# Nanobody mutations against a POTRA domain-containing protein

The target was a POTRA domain-containing protein from Enterobacterales.

Target sequence: TSFAYGANLRLKVEGLEGQLEKNVRVQLSNITTEEVAPDGRVRARVEKAIKEGLRPLGYYQPTVTFSYQENTPPTRPVLTAKVELG

Starting nanobody, numbered sequentially along the chain: QVQLVESGGGSVQAGGSLRLSCAASGSTYRINIFGWFRQAPGKEREGVAALILLIDTAYYADSVKGRFTVSLDNAKNTVYLQMNSLKPEDTALYYCAANLRGGILYFEPSEYDYWGQGTQVTVSA

Here is the predicted structure of the unmutated complex.
Amino acid sequence: TSFAYGANLRLKVEGLEGQLEKNVRVQLSNITTEEVAPDGRVRARVEKAIKEGLRPLGYYQPTVTFSYQENTPPTRPVLTAKVELG
Amino acid sequence: QVQLVESGGGSVQAGGSLRLSCAASGSTYRINIFGWFRQAPGKEREGVAALILLIDTAYYADSVKGRFTVSLDNAKNTVYLQMNSLKPEDTALYYCAANLRGGILYFEPSEYDYWGQGTQVTVSA
Repeated sequence: TSFAYGANLRLKVEGLEGQLEKNVRVQLSNITTEEVAPDGRVRARVEKAIKEGLRPLGYYQPTVTFSYQENTPPTRPVLTAKVELG
Repeated sequence: QVQLVESGGGSVQAGGSLRLSCAASGSTYRINIFGWFRQAPGKEREGVAALILLIDTAYYADSVKGRFTVSLDNAKNTVYLQMNSLKPEDTALYYCAANLRGGILYFEPSEYDYWGQGTQVTVSA
């Protein structure tokens, strides 16, 4: 079990504003605590959510790159997704 | 199991401020979304604010946007609702709720798994 995940991970998205950011954040809200395990599944899941948020607004091939910052509790570790719309 | 306890309610004159607290205990690591709801007499329970923990993003009902702010103290497992510029129409029983599944319907009460007992906020003219 991944008891240290979910509320103990913070995700930031960079490179989006306005309606694009709103749509993406709606899709990101569907990610469950079990999906945020550190085994690489979370990055794929986040990329999927970003693509699902952008596609209806006409962006089909965004590039998403990740960076990760560890922190000491109570400060949550941060996974940053940088988005380039292509 | 998650338990939620609200506090900080009270009476205030219009234009005043209150800060509500929601202390979470139990399996708090599983919480995806904290929601604040309110219910005035004779009305349906309505969503006021929601904090999506994974993306550290808050959403607000239009009626409170710009006046209310939600925040989290992760060390204390406590979410806050700062209510500024209060109006008589903000008078209600305020509830904290926790959603463990995620989802985009964060203002729908049926999407929340655990609820607090509520704390009364009364705003006089």

Every structure and binding outcome here was computed by a prediction model, and none was measured in an assay.

## CDR1 and CDR3 near the target's Thr32 and Thr33

Step 1 was T28I/I31G/R101G. In the binder's CDR1, Thr28 grazed target Ala7, and Ile31 grazed Ala7 and Thr33. Arg101, in CDR3, lightly touched target Asn30 and Thr32. With these mutations in place, predicted binding was weaker than for the incumbent, the starting design. The model could not place the variant reliably, perhaps because two new glycines loosened the loops.

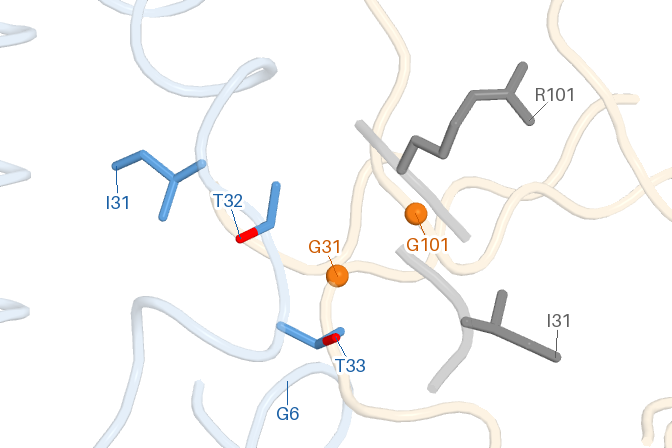
I31G and R101G laid onto the earlier pose near target Gly6, Ile31, Thr32 and Thr33, with old side chains gray, new ones orange and target residues blue. Only one of the repeated predictions is pictured each time, with dashes for its possible hydrogen bonds; only those that persist from model to model count as bonds in the text.

Step 2, F34M/I52D/R101G, again removed Arg101. Binder Phe34 in CDR1 had no steady target contact, while Ile52 in CDR2 rested against target Ser29. Scored against the incumbent, the variant's predicted binding was judged worse. Its position was again uncertain. Both losses shared R101G, but neither isolated it.

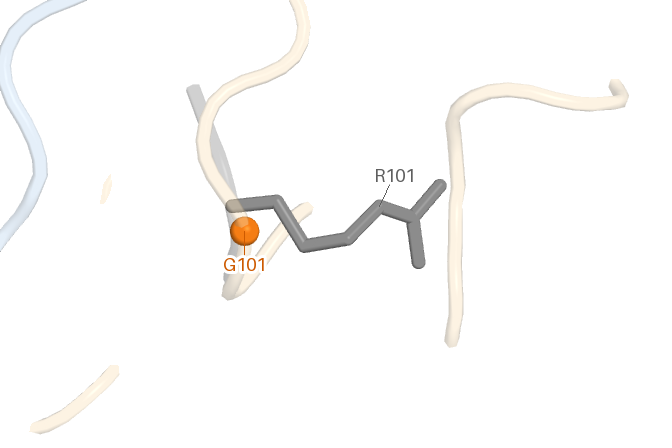
R101G laid onto the earlier pose, with no target residue close enough to be drawn.

## CDR2 and CDR3 along the Arg25 helix

Step 3, Y59D/L100E, made two peripheral residues acidic. Binder Tyr59 in CDR2 brushed target Arg25 and Val26, and Leu100 in CDR3 brushed Thr33. This variant was predicted to bind about the same, so the incumbent stayed. Asp59 and Glu100 only skimmed target Arg25 and Thr33, respectively, forming no salt bridge. Binder Asn77 gained contact with target Phe3 while binder Thr57 lost its hydrogen bond to Arg25, possibly an even trade.

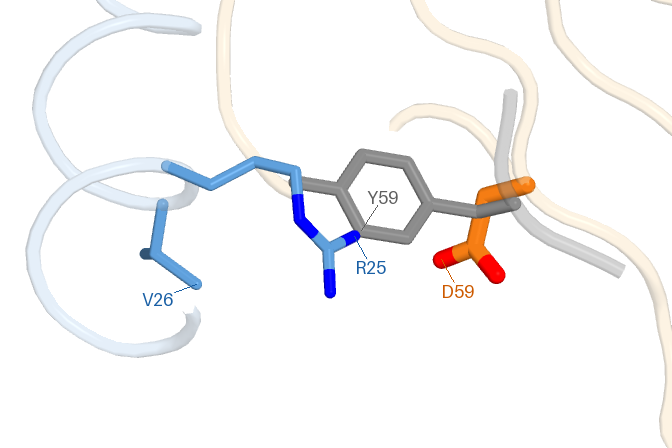
Y59D beside target Arg25 and Val26.

Step 4 was D56R/I104Q. Binder Asp56 in CDR2 formed salt bridges with target Arg10 and Arg76, and Ile104 in CDR3 lay against Val26. In the prediction, the variant performed worse than the incumbent. No dependable complex emerged. An arginine facing two target arginines would probably be repelled, although I104Q may also have contributed.

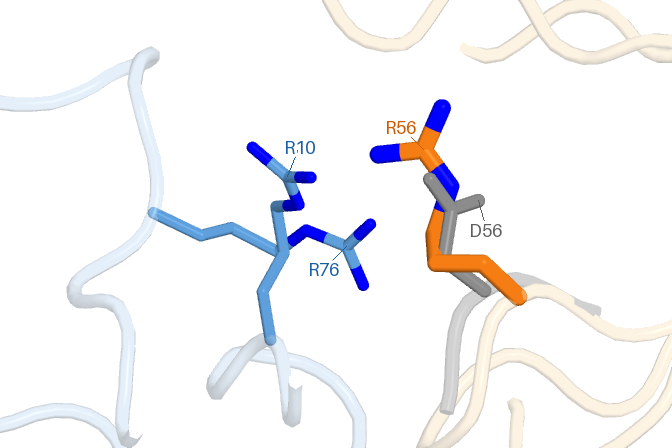
D56R beside target Arg10 and Arg76.

Step 5 was I55Q/I104P. Binder Ile55 in CDR2 made nonpolar contacts with target Leu11, Arg25 and Leu28, and Ile104 still met Val26. This form's modelled binding was far better, and it became the incumbent. Gln55 hydrogen-bonded to both the side chain and backbone of target Arg25 while staying against Leu28. Pro104 only grazed target Val26, Ser29 and Asn30.

CDR1 also engaged: binder Tyr29 and Asn32 hydrogen-bonded to target Thr33, and binder Arg30 formed a salt bridge with Glu34. Glutamine's amide plausibly satisfied polar groups that isoleucine could not, and proline may have stiffened CDR3, but their shares could not be separated.

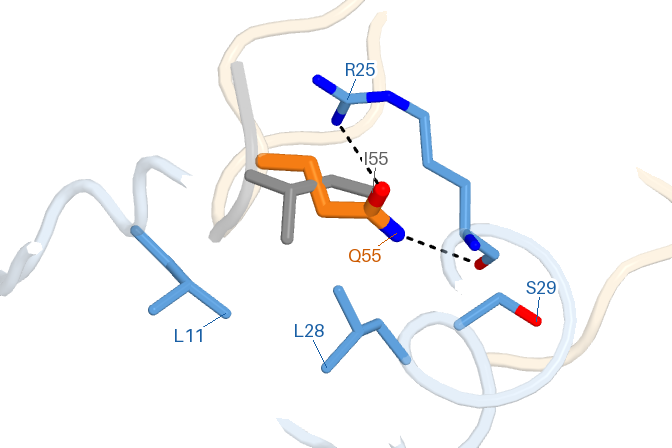
I55Q among target Leu11, Arg25, Leu28 and Ser29.

## CDR1 and the hydrophobic patch around Leu11

Step 6 was N32T/F34V/L54F. Binder Asn32 touched target Thr32 and hydrogen-bonded to the Thr33 backbone, while Phe34 had no steady partner. Leu54 in CDR2 sat among target Leu9, Leu11, Ile31 and Val36, pairing its backbone with Leu11. With these mutations, predicted binding was stronger, and all three were carried forward.

Binder Thr32 kept the asparagine's contacts. Phe54 kept the leucine's and also reached target Arg10, Val42 and Val46, suggesting that the larger ring filled the patch better. Binder Val34 and Ala24 now met target Tyr5, perhaps because the smaller valine made room. Binder Cys22 and Thr28 gained hydrogen bonds to target Tyr5 and Ala4, respectively, while Tyr29 lost its bond to Thr33.

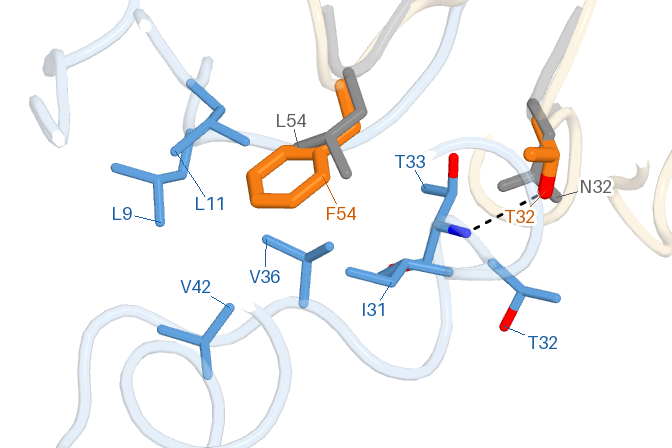
L54F and N32T with target Leu9, Leu11, Ile31, Thr32, Thr33, Val36 and Val42.

Step 7 was I31L/T32R. Binder Ile31 leaned on target Tyr5 and binder Thr32 on target Thr32, and both hydrogen-bonded to target Thr33. Against the incumbent, the variant's computed binding was judged far worse. The model found no convincing arrangement. A long arginine may have crowded this close approach, or leucine's different branching may have fitted Tyr5 poorly.

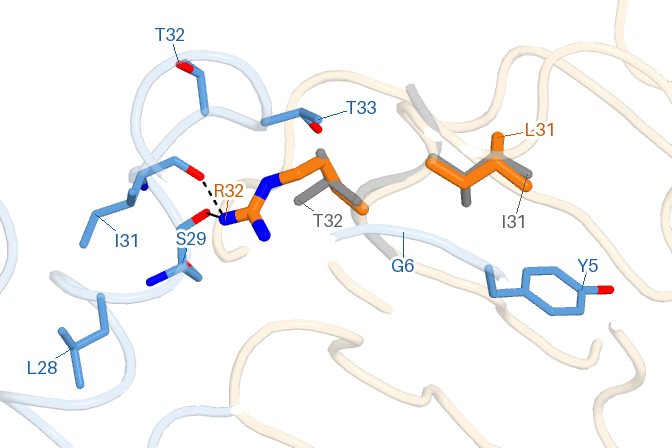
T32R and I31L near target Tyr5, Gly6, Ile31, Thr32 and Thr33.

## The loops around the target's Ser29

Step 8, G103D/P104G, changed CDR3. Binder Gly103 shared a backbone hydrogen bond with target Ser29, and Pro104 now rested on Val26. The variant was predicted to bind far worse. It had no well-defined placement. Adding a side chain at 103 and removing the proline's rigidity may have disrupted the shape that presented this backbone to the helix.

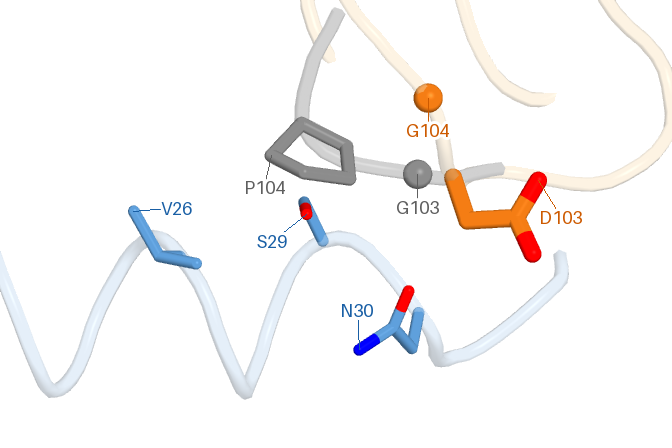
G103D and P104G laid onto the earlier pose beside target Val26, Ser29 and Asn30.

Step 9 was L53P/Y59R/Y106W. Binder Leu53 in CDR2 contacted target Tyr5 and Gly6 and hydrogen-bonded through its backbone to Arg76. Tyr59 skimmed target Arg25, and Tyr106 in CDR3 lay against Ser29. In the model, the variant performed far worse than the incumbent. Its docking was unresolved. Proline could have distorted CDR2, and Arg59 would have brought positive charge near target Arg25.

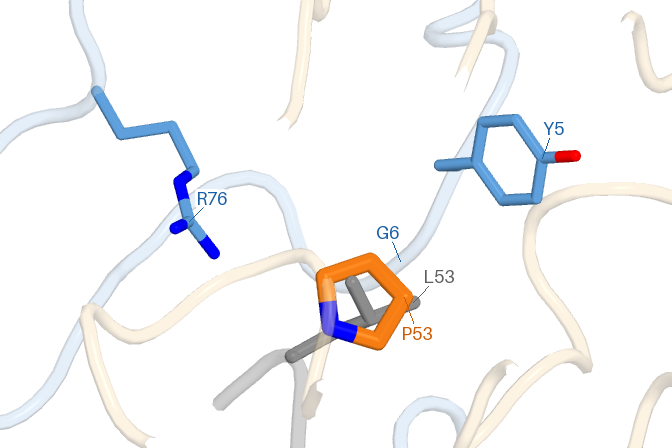
L53P laid onto the earlier pose near target Tyr5, Gly6 and Arg76.

Step 10 was T28W/Q55I/P104H. Binder Thr28 hydrogen-bonded to the backbone of target Phe3 and Ala4, Gln55 held Arg25, and Pro104 touched Val26. This form's predicted binding fell far below the incumbent's. A complex was still modelled, with Trp28 against target Ala4 and Tyr5, Ile55 against Leu11 and Leu28, and His104 against Val26.

The hydrogen bonds from binder positions 22, 28 and 55 were gone, as was Arg30's packing against target Glu34. New contacts from binder Ile52 and Tyr106 to target Ser29 apparently did not compensate. The result fitted a preference for glutamine at 55, though proline at 104 was lost too.

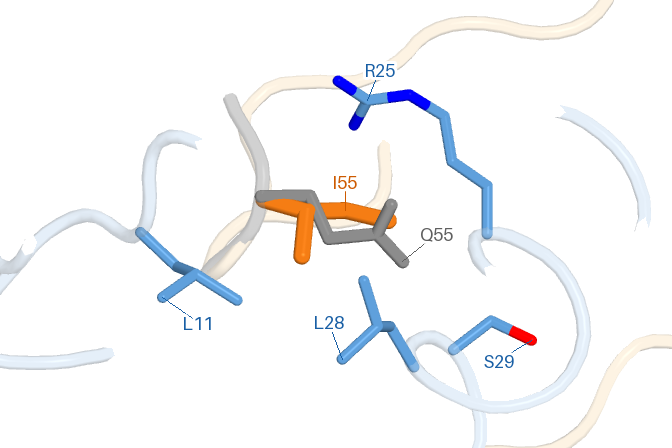
Q55I among target Leu11, Arg25, Leu28 and Ser29.

## CDR1 against the target's N-terminal loop

Step 11 was T28I/Y29N/I31K. Binder Thr28 bonded to target Phe3 and Ala4, Tyr29 lightly touched that loop along with Thr33 and Glu34, and Ile31 met Tyr5 and Thr33. With these mutations, predicted binding was far weaker than the incumbent's. No trustworthy pose was found. Lysine may have been a poor substitute for isoleucine's compact, nonpolar surface beside Tyr5.

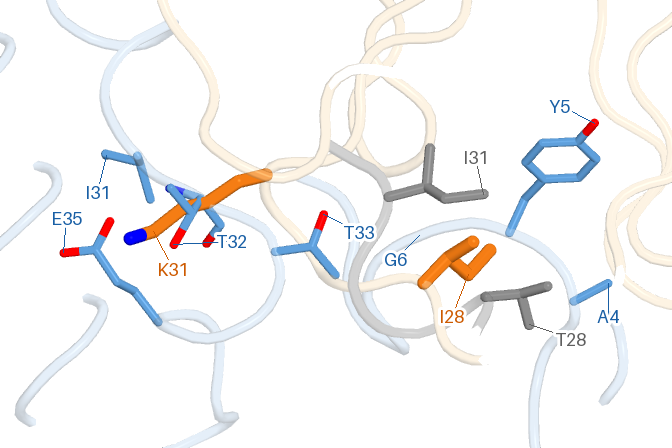
I31K and T28I laid onto the earlier pose near target Ala4, Tyr5, Gly6 and Thr33.

Step 12 was T28I/I52N/T57H. Binder Thr28 still bonded to target Phe3 and Ala4. In CDR2, Ile52 no longer had a steady contact, and Thr57 hydrogen-bonded to target Arg25. The variant's predicted binding was judged better, and it became the incumbent.

Ile28 traded hydrogen bonds for packing against target Phe3, Ala4 and Tyr5. His57 kept the bond to Arg25 and also lay against it, while Asn52 just reached Ser29. Binder Tyr29 regained its bond to target Thr33, although Cys22, Asn77 and Tyr106 lost contacts. The added packing at 28 and 57 may explain the gain. T28I was evidently tolerated here, which shifted suspicion in steps 1 and 11 toward its companions, including the replacements of Ile31.

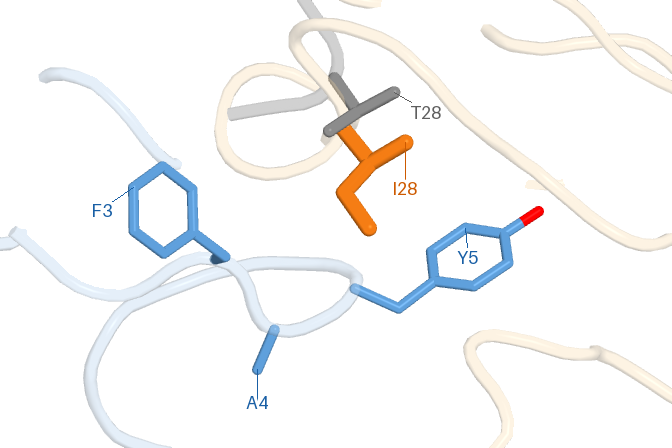
T28I beside target Phe3, Ala4 and Tyr5.

## Polar contacts at the target's Arg10, Arg25 and Glu34

Step 13 was Y29F/D56R. Binder Tyr29 hydrogen-bonded through its backbone to target Thr33, and Asp56 formed a salt bridge with Arg10. The variant was predicted to bind far worse. The model could not settle on a complex. Phenylalanine could in principle keep a backbone bond, so the charge reversal, also present in step 4, seemed the likelier cause.

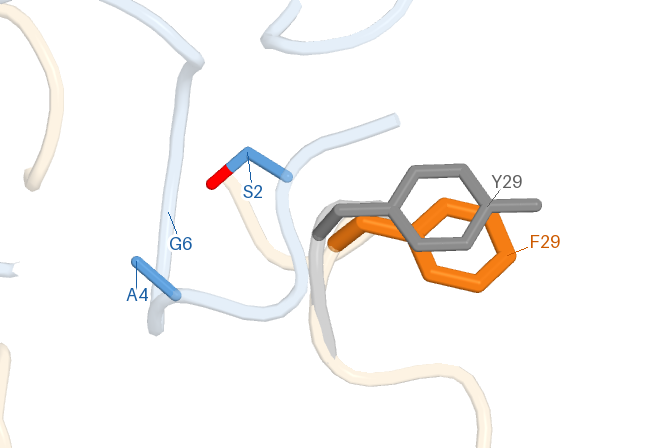
Y29F laid onto the earlier pose near target Ser2, Ala4 and Gly6.

Step 14 was Y29N/R30H/D56W. The backbones of binder Tyr29 and Arg30 bonded to target Thr33, while Arg30 paired with target Glu34 and Asp56 with Arg10. In the prediction, the variant performed far worse than the incumbent. It could not be positioned with confidence. Neither tryptophan nor a mostly neutral histidine would be expected to preserve those salt bridges.

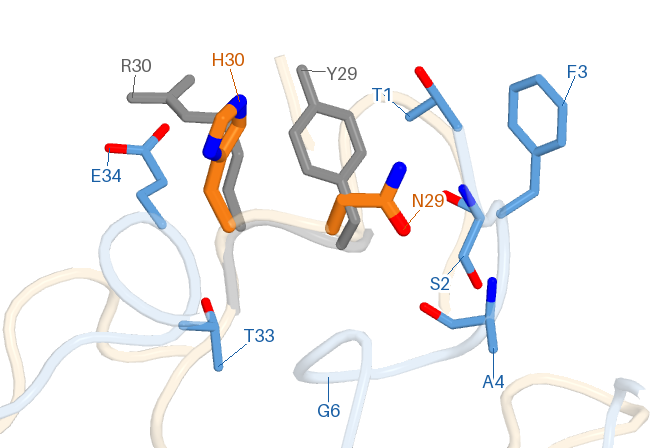
Y29N and R30H laid onto the earlier pose near target Phe3, Ala4, Thr33 and Glu34.

Step 15 was D56N/G102D/Y106G. Binder Asp56 paired with target Arg10. In CDR3, Gly102 grazed target Ser29 and Thr32, and Tyr106 grazed Ser29. This form's modelled binding was far poorer than the incumbent's. Its pose was uncertain. Asparagine kept aspartate's size without its charge, suggesting that the charge mattered, though the CDR3 mutations could also have been responsible.

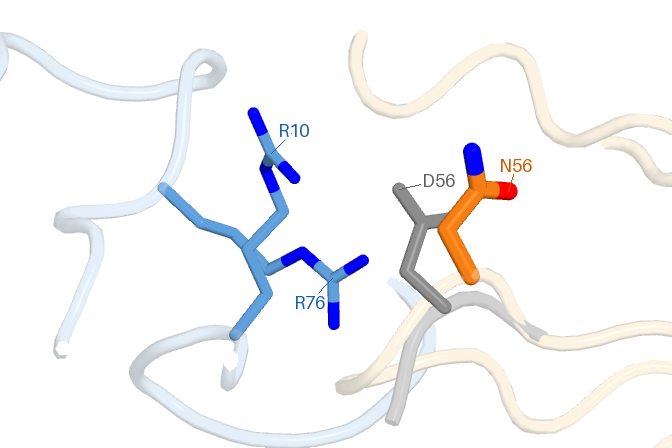
D56N laid onto the earlier pose beside target Arg10 and Arg76.

Step 16 was Q55D/Y59D/G103N. Binder Gln55 hydrogen-bonded to target Arg25 and touched Leu28, Tyr59 skimmed Arg25, and Gly103 bonded to the Ser29 backbone. With these mutations, predicted binding was far weaker. No reliable structure resulted. Y59D had been tolerated in step 3, pointing toward the other two. Aspartate is shorter than glutamine and lacks its hydrogen-bond donor, and position 103 may need glycine.

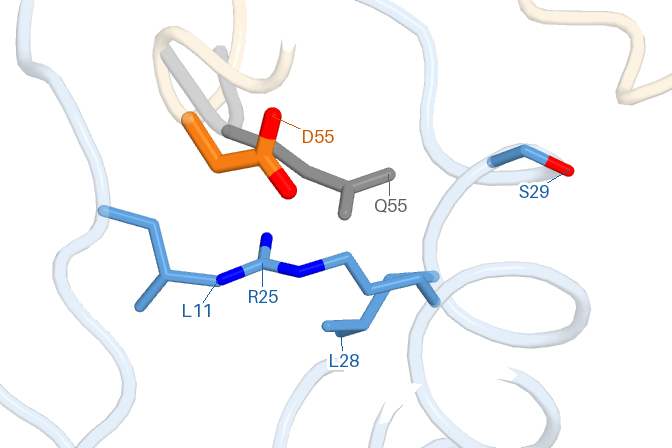
Q55D laid onto the earlier pose among target Leu11, Arg25, Leu28 and Ser29.

## The whole interface

The best design came from step 12 and carried T28I/N32T/F34V/I52N/L54F/I55Q/T57H/I104P. It was predicted to bind far better than the start, with a confidently modelled interface.

Final sequence: QVQLVESGGGSVQAGGSLRLSCAASGSIYRITIVGWFRQAPGKEREGVAALNLFQDHAYYADSVKGRFTVSLDNAKNTVYLQMNSLKPEDTALYYCAANLRGGPLYFEPSEYDYWGQGTQVTVSA

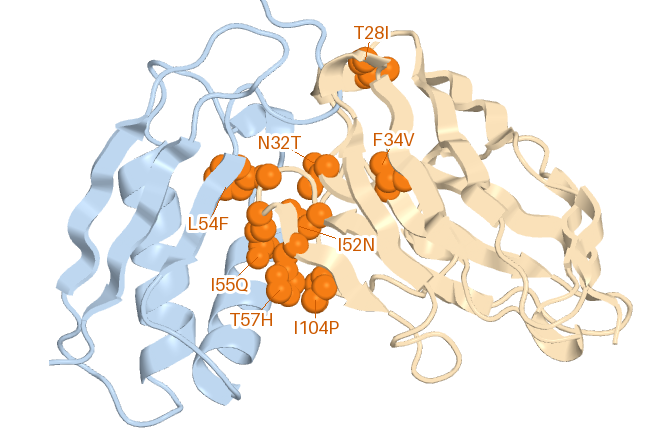
The final complex, with the target pale blue, the binder pale orange and side chains that differ from the start as orange spheres.

No mutation was tested alone, so the preferences were inferred from combinations. In CDR2, the predictions favored a large hydrophobic residue at 54 for the patch around target Leu11, and an acid at 56 for Arg10. For target Arg25, they favored hydrogen-bonding side chains, glutamine at 55 and histidine at 57.

In CDR1, they favored branched nonpolar residues at 28, 31 and 34, which surrounded target Tyr5 together with binder Leu53 and framework Ala24, Leu72 and Val79. They also favored Arg30 opposite target Glu34, and a compact residue at 32 within the stretch that hydrogen-bonded to Thr33. In CDR3, they favored Gly103 and Pro104 against target Ser29 and Val26.

The predictions disfavored every combination that removed the charge at 56, replaced Ile31 or Gly103, gave up Gln55, or put proline at 53. For this target, they favored adding nonpolar contact while preserving the salt bridges and backbone hydrogen bonds.